# Mutating an antibody Fv against a VapC family toxin

The starting design is an antibody Fv that sits on a largely helical surface of its target, a bacterial VapC family toxin from a type II toxin-antitoxin system. All structures and binding changes here are computed, not measured.

Target: MIIDTSAIVAIVKGEPDAEALLVTMRDAESLRMPTPNALELSIVLGPGRLDRLMDLLQQLGIRLIDFTHQHLLVAQHAHATYGRGSGSKAKLDFGDCMVYALAKVLDEPLLFKGDDFAHTDITPAR

Starting design: VH: QVQLVQSGAEMKKPGSSVKVSCKASGGKFSLSTIDWVRQAPGQGLEWMGGILPIYGKIKYAEKFQGRLTITADRATNTAYMELSSLRFEDTAIYYCARDDILDLDVPVIYYWGQGTLVTVSS VL: DIVMTQSPLSLPVTPGEPASISCRSNQSLLDSAGSHRLNWYLQRPGQSPQVLIYFARNRSPGVPDRFSGSGSGTDFTLKISRVEAEDVGVYYCMQSLQLPYTFGPGTKVDIK

Folding the sequences together gives this model.
């Protein structure tokens, strides 16, 4: 299962479905996130929280996966197809294209919050 | 405001069992770790084990494996430890402690109960 | 198990003076994310422990600026820049790198 930044932000902020997201993660065989999306998390959650954030990811069992040239090529194509200015309803941003790429390369479902991936060919984890 | 309230002191005989409760208020109980730490009279602190209730993930220090059972009841926001086959050296204050793993602004193992004295004597 | 040691085990102090407590582990406490998994607790007489410093150098909420943590790898230090009467108690270091979590033996800080 590939974990988008939006799922972790929803969990940390205690949004109404935080427990359901955690149950979905508990039942998965593996939890993976691309390294750039872990950086995005640290930026969104703000400085001074990095040690606790990395501890949280470790306690949840989220494995960080290096973002490769293969992932780049998939992400560039995803942005052309689903990105802002493509005409797609998905309107994937910078971070979305990178997590999309890992999910496609590994052929794994994506755990996310919101509508960004709903209009893509990504298999939702929930 | 997070508070941990433990059950009262216990007098036990060798070979018996003790069950200590730890009721959490405030915060999200199911989304935190509950750890058990003991302190023998005049001694330091010893981590025994912990549970993450939402994941059902339970860890025991190897020393207590087979004697210690940690459980949680999410309906009542209460964690339990049960220590069986009690010995004189199990006489200690038993603390529950909580790590709100989702609260990035607080330390690991930040909230502590008041402690429960368990005395093992003939 | 990671073995934690502390020095000194007893530290008589004079209010207004600095104090320093050393903690050492038998293996590095640096995790794969670059955090030092070393925490400092104070247990005042008759009270539950409270965390002062987490991950070697981060002050817990509400802890005064006179407390600071430093160190890396296997060697860590807690400093009190100006000791106050309320700082009396037993100070424990604790590693949270691997299970079982382990505490140092404690340093008893007392007024001379």
């Amino acid at each position: 299962m590939i974990i988008d930044t939006s799922a972790i932000v929803a969990i940390v902020k205690g949004e109404p479905d935080a427990e359901a997201l955690l149950v979905t993660m508990r039942d998965a065989e593996s939890l993976r996130m691309p390294t750039p999306n872990a950086l995005e998390l640290s930026i969104v959650l703000g400085p001074g929280r990095l040690d606790r954030l990395m501890d949280l990811l470790q306690q949840l069992g989220i494995r960080l996966i290096d973002f490769t040239h293969q992932h780049l090529l998939v992400a560039q194509h995803a942005h052309a197809t689903y990105g802002r200015g493509s005409g797609s309803k998905a309107k994937l941003d910078f971070g979305d294209c990178m997590v999309y790429a890992l999910a496609k390369v590994l052929d794994e479902p994506l755990l996310f919050k919101g509508d960004d991936f709903a209009h893509t060919d990504i298999t939702p984890a929930r | 405001q997070v508070q941990l309230v433990q059950s009262g002191a216990e007098m036990k005989k060798p070979g018996s069992s003790v069950k200590v409760s730890c009721k959490a208020s405030g915060g999200k109980f199911s989304l935190s770790t509950i750890d058990w730490v003991r302190q023998a009279p005049g001694q330091g602190l010893e981590w025994m084990g912990g549970i993450l209730p939402i994941y059902g993930k339970i860890k025991y220090a190897e020393k207590f494996q087979g004697r210690l059972t940690i459980t949680a009841d999410r309906a009542t926001n209460t964690a339990y430890m049960e220590l069986s086959s009690l010995r004189f050296e199990d006489t200690a204050i038993y603390y529950c402690a909580r790590d709100d793993i989702l609260d990035l602004d607080v330390p690991v193992i930040y909230y502590w109960g008041q402690g429960t004295l368990v005395t093992v004597s003939s | 198990d990671i073995v934690m040691t502390q020095s000194p085990l007893s530290l008589p102090v004079t209010p207004g003076e600095p104090a320093s407590i050393s903690c050492r582990s038998n293996q590095s406490l640096l995790d794969s994310a670059g955090s030092h998994r070393l925490n400092w607790y104070l247990q005042r007489p008759g009270q539950s422990p409270q965390v002062l410093i987490y991950f070697a150098r981060n002050r817990s909420p509400g802890v005064p600026d006179r407390f600071s943590g430093s160190g890396s790898g296997t060697d860590f230090t807690l400093k009190i820049s100006r000791v106050e009467a309320e700082d009396v108690g037993v100070y424990y270091c604790m590693q949270s790198l691997q299970l079982p979590y382990t505490f140092g033996p404690g340093t008893k800080v007392d007024i001379k």

HC and LC denote the binder's heavy and light chains, each numbered sequentially rather than by an antibody scheme.

In CDR-H3, HC I101, L102 and L104 lie against target I11, V12, L53 and L56, while HC D99 and D105 pair with target R52 and R49. HC L31, I54 and Y55 cover the area around target L22, and HC R74 pairs with target E19. LC S35 and R37 engage target D51 and D55. Each mutant is compared with the working design, the best so far.

## LC S32→Y

Problem: Could LC S32→Y boost affinity for the target?

Solution: No, predicted binding stays about level. This CDR-L1 serine has no steady contact, and tyrosine only grazes target L64. Serine stays.

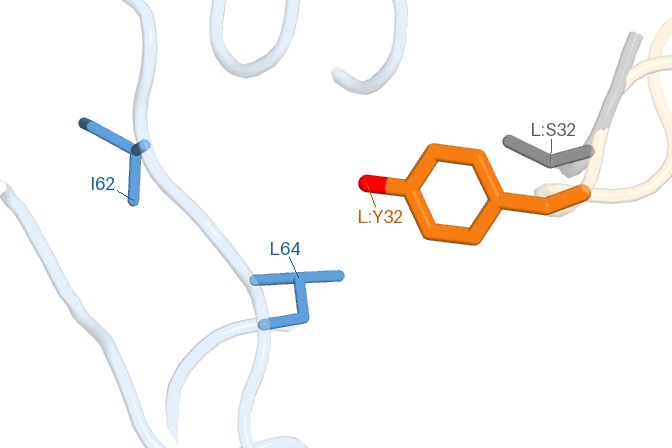
LC S32→Y near target I62 and L64, with the old side chain gray, the new one orange and target residues blue. These views use one predicted model apiece and draw its polar contacts as dashes; the text follows the consensus of the predictions, so the two can differ.

## HC S30→Q

Problem: If we make HC S30→Q, do we lose affinity?

Solution: No, predicted affinity is kept. In CDR-H1, serine just brushes target E19, whereas glutamine hydrogen-bonds to it. HC R74 loses its salt bridge to that glutamate, so the changes may cancel. The mutation is not adopted.

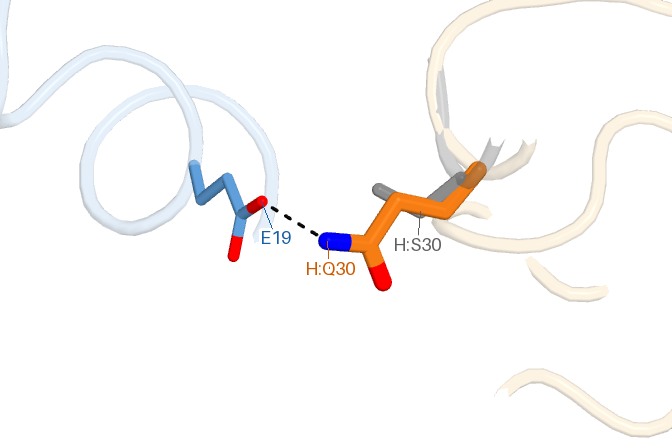
HC S30→Q beside target E19.

## HC L102→V

Problem: Is HC L102→V expected to increase affinity?

Solution: Yes, an increase is expected. Leucine contacts target I11 and L56; valine retains only I11. New hydrogen bonds join the HC D103 backbone to target R52, and HC Y55 to the target L60 backbone. The smaller side chain may let CDR-H3 settle better. This becomes the working design.

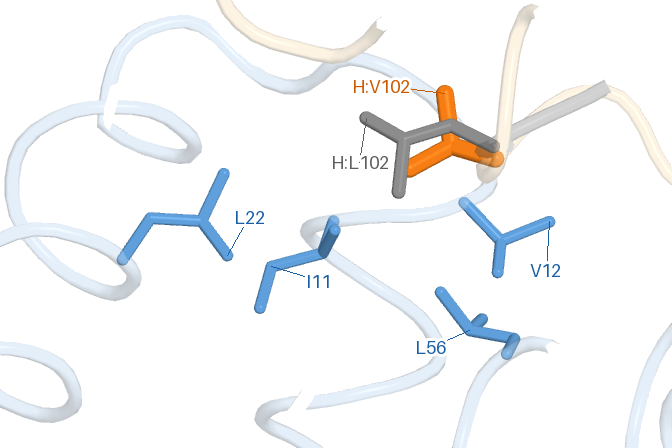
HC L102→V with target I11, V12, L22 and L56.

## LC S32→Y with HC V102 in place

Problem: How does LC S32→Y rate now: positive, negative or null for affinity?

Solution: Null, most likely. Tyrosine now rests on target M54, where serine has no steady contact, but predicted binding hardly moves. Serine stays.

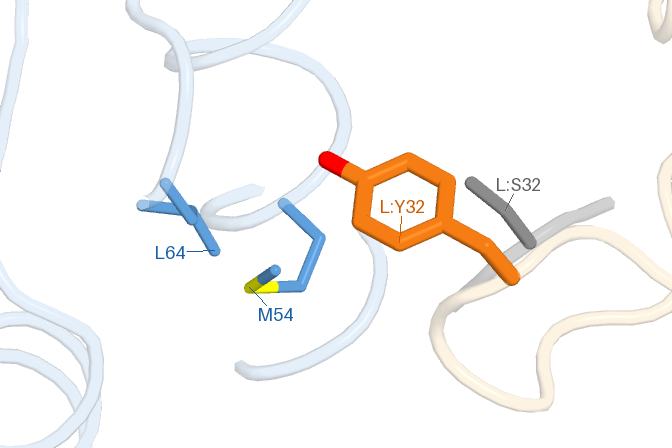
LC S32→Y near target M54 and L64.

## LC G34→R

Problem: Does the LC G34→R mutant bind less or more tightly than the working design?

Solution: About equally tightly, by prediction. Neither residue holds a contact from this CDR-L1 position, so the added charge apparently finds no partner. Glycine stays.

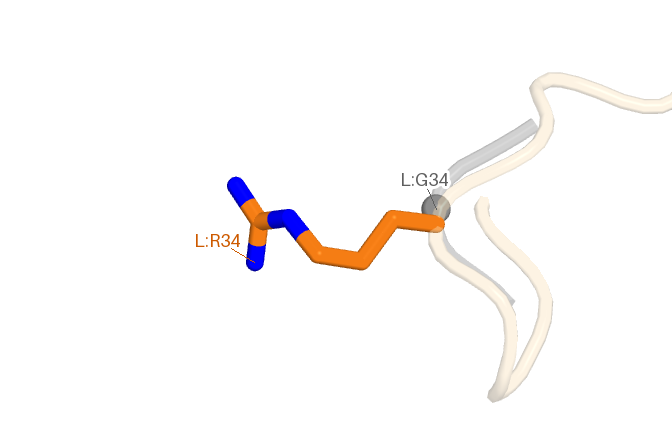
LC G34→R, with no target residue close enough to be drawn.

## HC L104→Y

Problem: Does HC L104→Y help or hurt?

Solution: It is predicted to hurt. Leucine nestles among target V12, R49, R52, L53 and L56. Tyrosine reaches target L45 and hydrogen-bonds to R49 and the L53 backbone, but gives up R52 and L56. HC V102 also leaves target I11. A polar hydroxyl may fit this largely oily site poorly. Leucine stays.

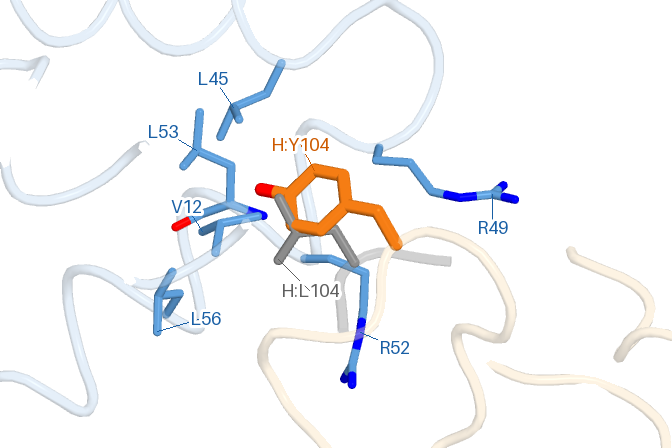
HC L104→Y among target V12, L45, R49, R52, L53 and L56.

## HC S30→Y

Problem: Could HC S30→Y strengthen binding?

Solution: No, binding is expected to stay level. In the working design, serine now hydrogen-bonds to target E19. Tyrosine leans against that residue instead, apparently an even trade, and is not adopted.

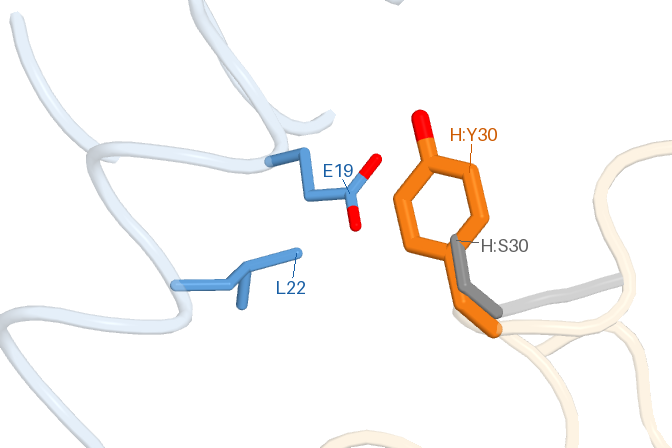
HC S30→Y near target E19 and L22.

## HC S30→G

Problem: If we make HC S30→G, do we lose affinity?

Solution: No, modelled affinity holds. Glycine gives up the hydrogen bond to target E19, which suggests that the bond contributes little. Serine stays.

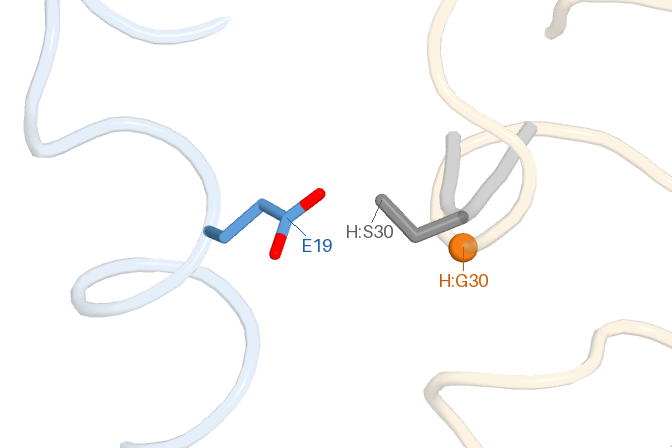
HC S30→G beside target E19.

## HC L104→H

Problem: Is HC L104→H expected to increase affinity?

Solution: No, a large decrease is expected. Histidine retains only target R49, losing leucine's contacts with V12, R52, L53 and L56. Its polar ring seems a poor substitute for hydrocarbon here. The mutant is dropped.

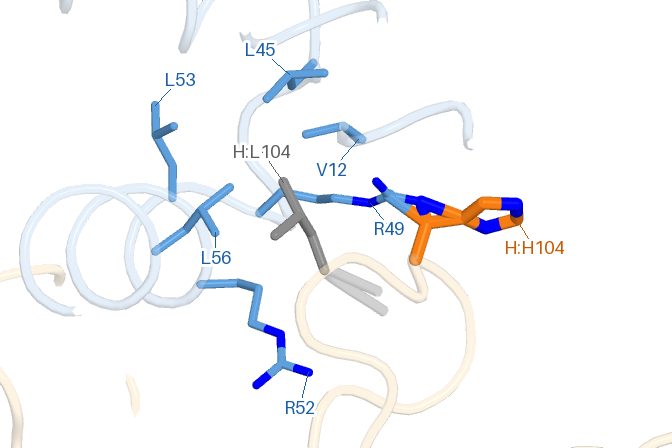
HC L104→H with target V12, L45, R49, R52, L53 and L56.

## HC I101→W and HC L104→R

Problem: Is HC I101→W with HC L104→R positive, negative or null for affinity?

Solution: Negative, by prediction. Isoleucine touches target L56 and Q59; tryptophan spans L22, L56 and L60. Arginine loses all of leucine's packing, leaving a backbone hydrogen bond to target R52. A positive charge near target R49 and R52 is a plausible liability, but neither mutation is tested alone. Both are dropped.

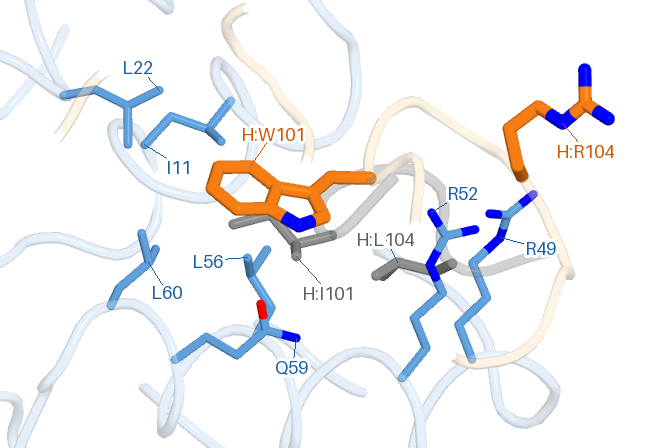
HC I101→W and L104→R with target I11, L22, R49, R52, L56, Q59 and L60.

## HC L31→A

Problem: Does the HC L31→A mutant bind less or more tightly than the working design?

Solution: About equally tightly, in the model. Leucine lies against target L22 and alanine scarcely reaches it, so this CDR-H1 contact seems dispensable. Leucine stays.

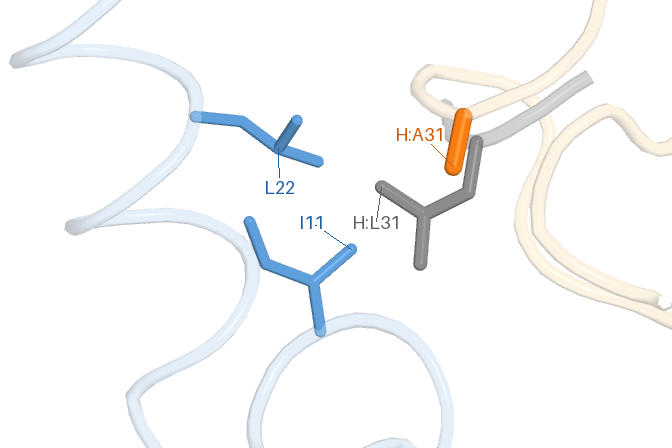
HC L31→A near target I11 and L22.

## LC D31→K and LC S32→Y

Problem: Does LC D31→K with LC S32→Y help or hurt?

Solution: It is predicted to help. Neither original residue has a steady contact. Lysine forms a salt bridge with target D55 and a hydrogen bond with Q58, while tyrosine lies on M54. Reversing the charge plausibly suits the acidic patch at target D51 and D55. Tyrosine alone is neutral on this background, which points to lysine or to the combination. Both enter the working design.

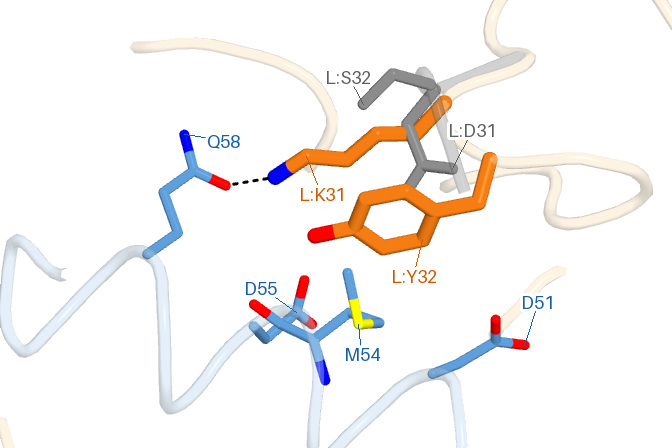
LC D31→K and S32→Y with target D51, M54, D55 and Q58, the old binder laid onto the new pose.

## HC L104→F and LC S35→T

Problem: Could HC L104→F with LC S35→T boost affinity?

Solution: No, predicted binding stays level. Phenylalanine keeps leucine's current contacts and adds target L45 and L56. Threonine preserves serine's hydrogen bond to target D51, adding packing and a backbone bond there. However, HC V102 leaves target I11, and HC V106 loses its bond to R52. A nonpolar ring seems tolerable at HC 104, at least in this pair. Neither is adopted.

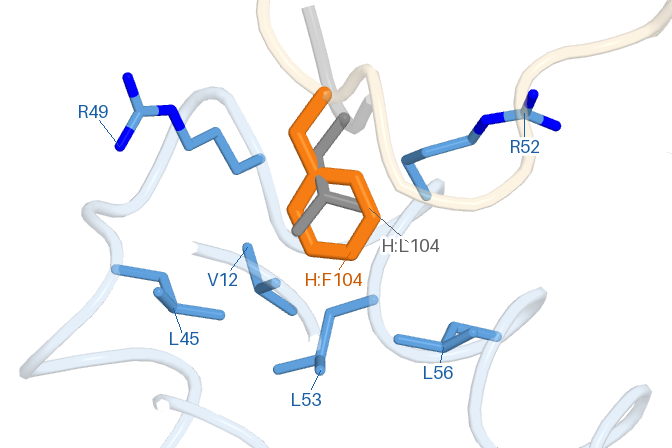
HC L104→F among target V12, L45, R49, R52, L53 and L56.

## HC K28→L

Problem: If we make HC K28→L, do we lose affinity?

Solution: No, we are predicted to gain it. Lysine, in CDR-H1, only skims target G14 and E15, whereas leucine meets L22. HC L31 gains target L56 and L60, and HC L52 gains Q59, although HC I54 loses E19 and R26. A nonpolar residue may seat the loop better on this leucine-rich patch. This becomes the working design.

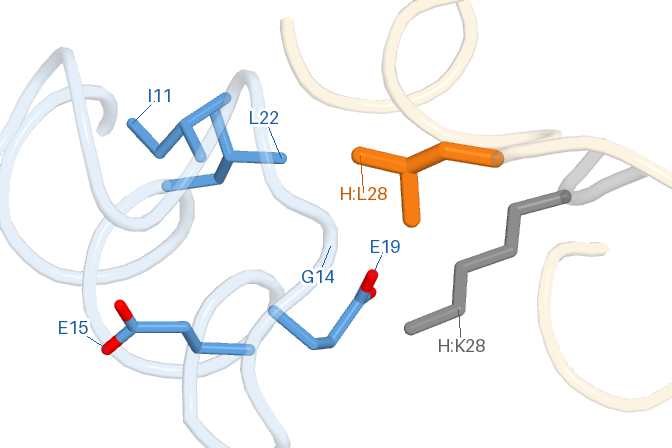
HC K28→L with target I11, G14, E15, E19 and L22.

## HC V106→L and LC G34→R

Problem: Is HC V106→L with LC G34→R expected to increase affinity?

Solution: No, little change is expected. Neither original residue has a steady contact. The CDR-H3 leucine hydrogen-bonds through its backbone to target R52, and arginine now pairs with target D51. HC L28 and L31 lose target L22 and L56, respectively, perhaps offsetting these gains. Neither mutation is adopted.

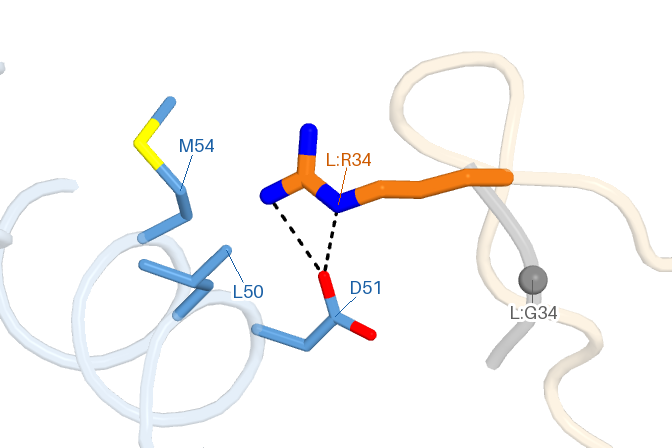
LC G34→R near target L50, D51 and M54.

## HC L31→G and LC G34→R

Problem: How does HC L31→G with LC G34→R rate for affinity?

Solution: Most likely null. Glycine surrenders leucine's packing against target L22, L56 and L60, and HC L28 also leaves L22. Arginine again forms a salt bridge with target D51. Losses and gains may balance, or each may matter little. The working design stands.

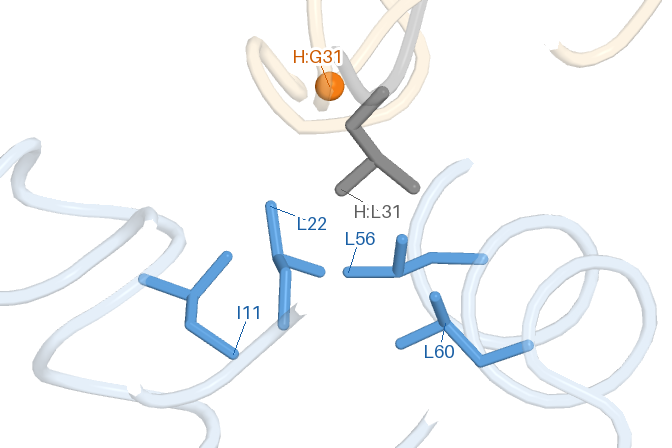
HC L31→G with target I11, L22, L56 and L60.

## The final design

The best design carries HC K28→L, HC L102→V, LC D31→K and LC S32→Y. It is predicted to bind far better than the start, with a confidently modelled interface.

Final design: VH: QVQLVQSGAEMKKPGSSVKVSCKASGGLFSLSTIDWVRQAPGQGLEWMGGILPIYGKIKYAEKFQGRLTITADRATNTAYMELSSLRFEDTAIYYCARDDIVDLDVPVIYYWGQGTLVTVSS VL: DIVMTQSPLSLPVTPGEPASISCRSNQSLLKYAGSHRLNWYLQRPGQSPQVLIYFARNRSPGVPDRFSGSGSGTDFTLKISRVEAEDVGVYYCMQSLQLPYTFGPGTKVDIK

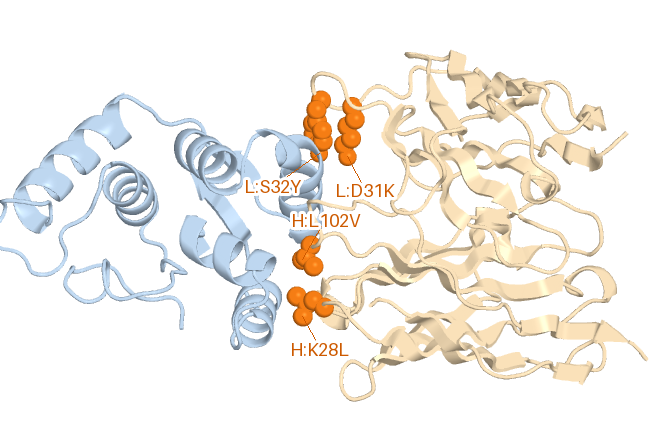
The final complex, with the target pale blue, the binder pale orange and side chains that differ from the start as orange spheres.

## What this target wants from a binder

The predictions favor a nonpolar side chain at HC 104, facing target V12, L53 and the stems of R49 and R52. Leucine serves, and phenylalanine appears tolerated. Nearby, they favor valine over leucine at HC 102, although it has no steady contact in the final model. HC I101 covers target L56 and Q59.

Around target L22 and L60, leucine is preferred to lysine at HC 28, with HC I54 and Y55 completing the patch. HC 30 and 31 tolerate small residues.

Complementary charges border this packing. HC D99 and D105 meet target R52 and R49, while LC K31 and R37 meet target D55. The predictions favor LC K31 together with Y32, which lies over target D51 and M54.

They argue against tyrosine, histidine and probably arginine at HC 104. They also caution against valuing a new contact in isolation: glutamine at HC 30 and arginine at LC 34 can both reach the target, yet no mutant carrying either improves predicted binding.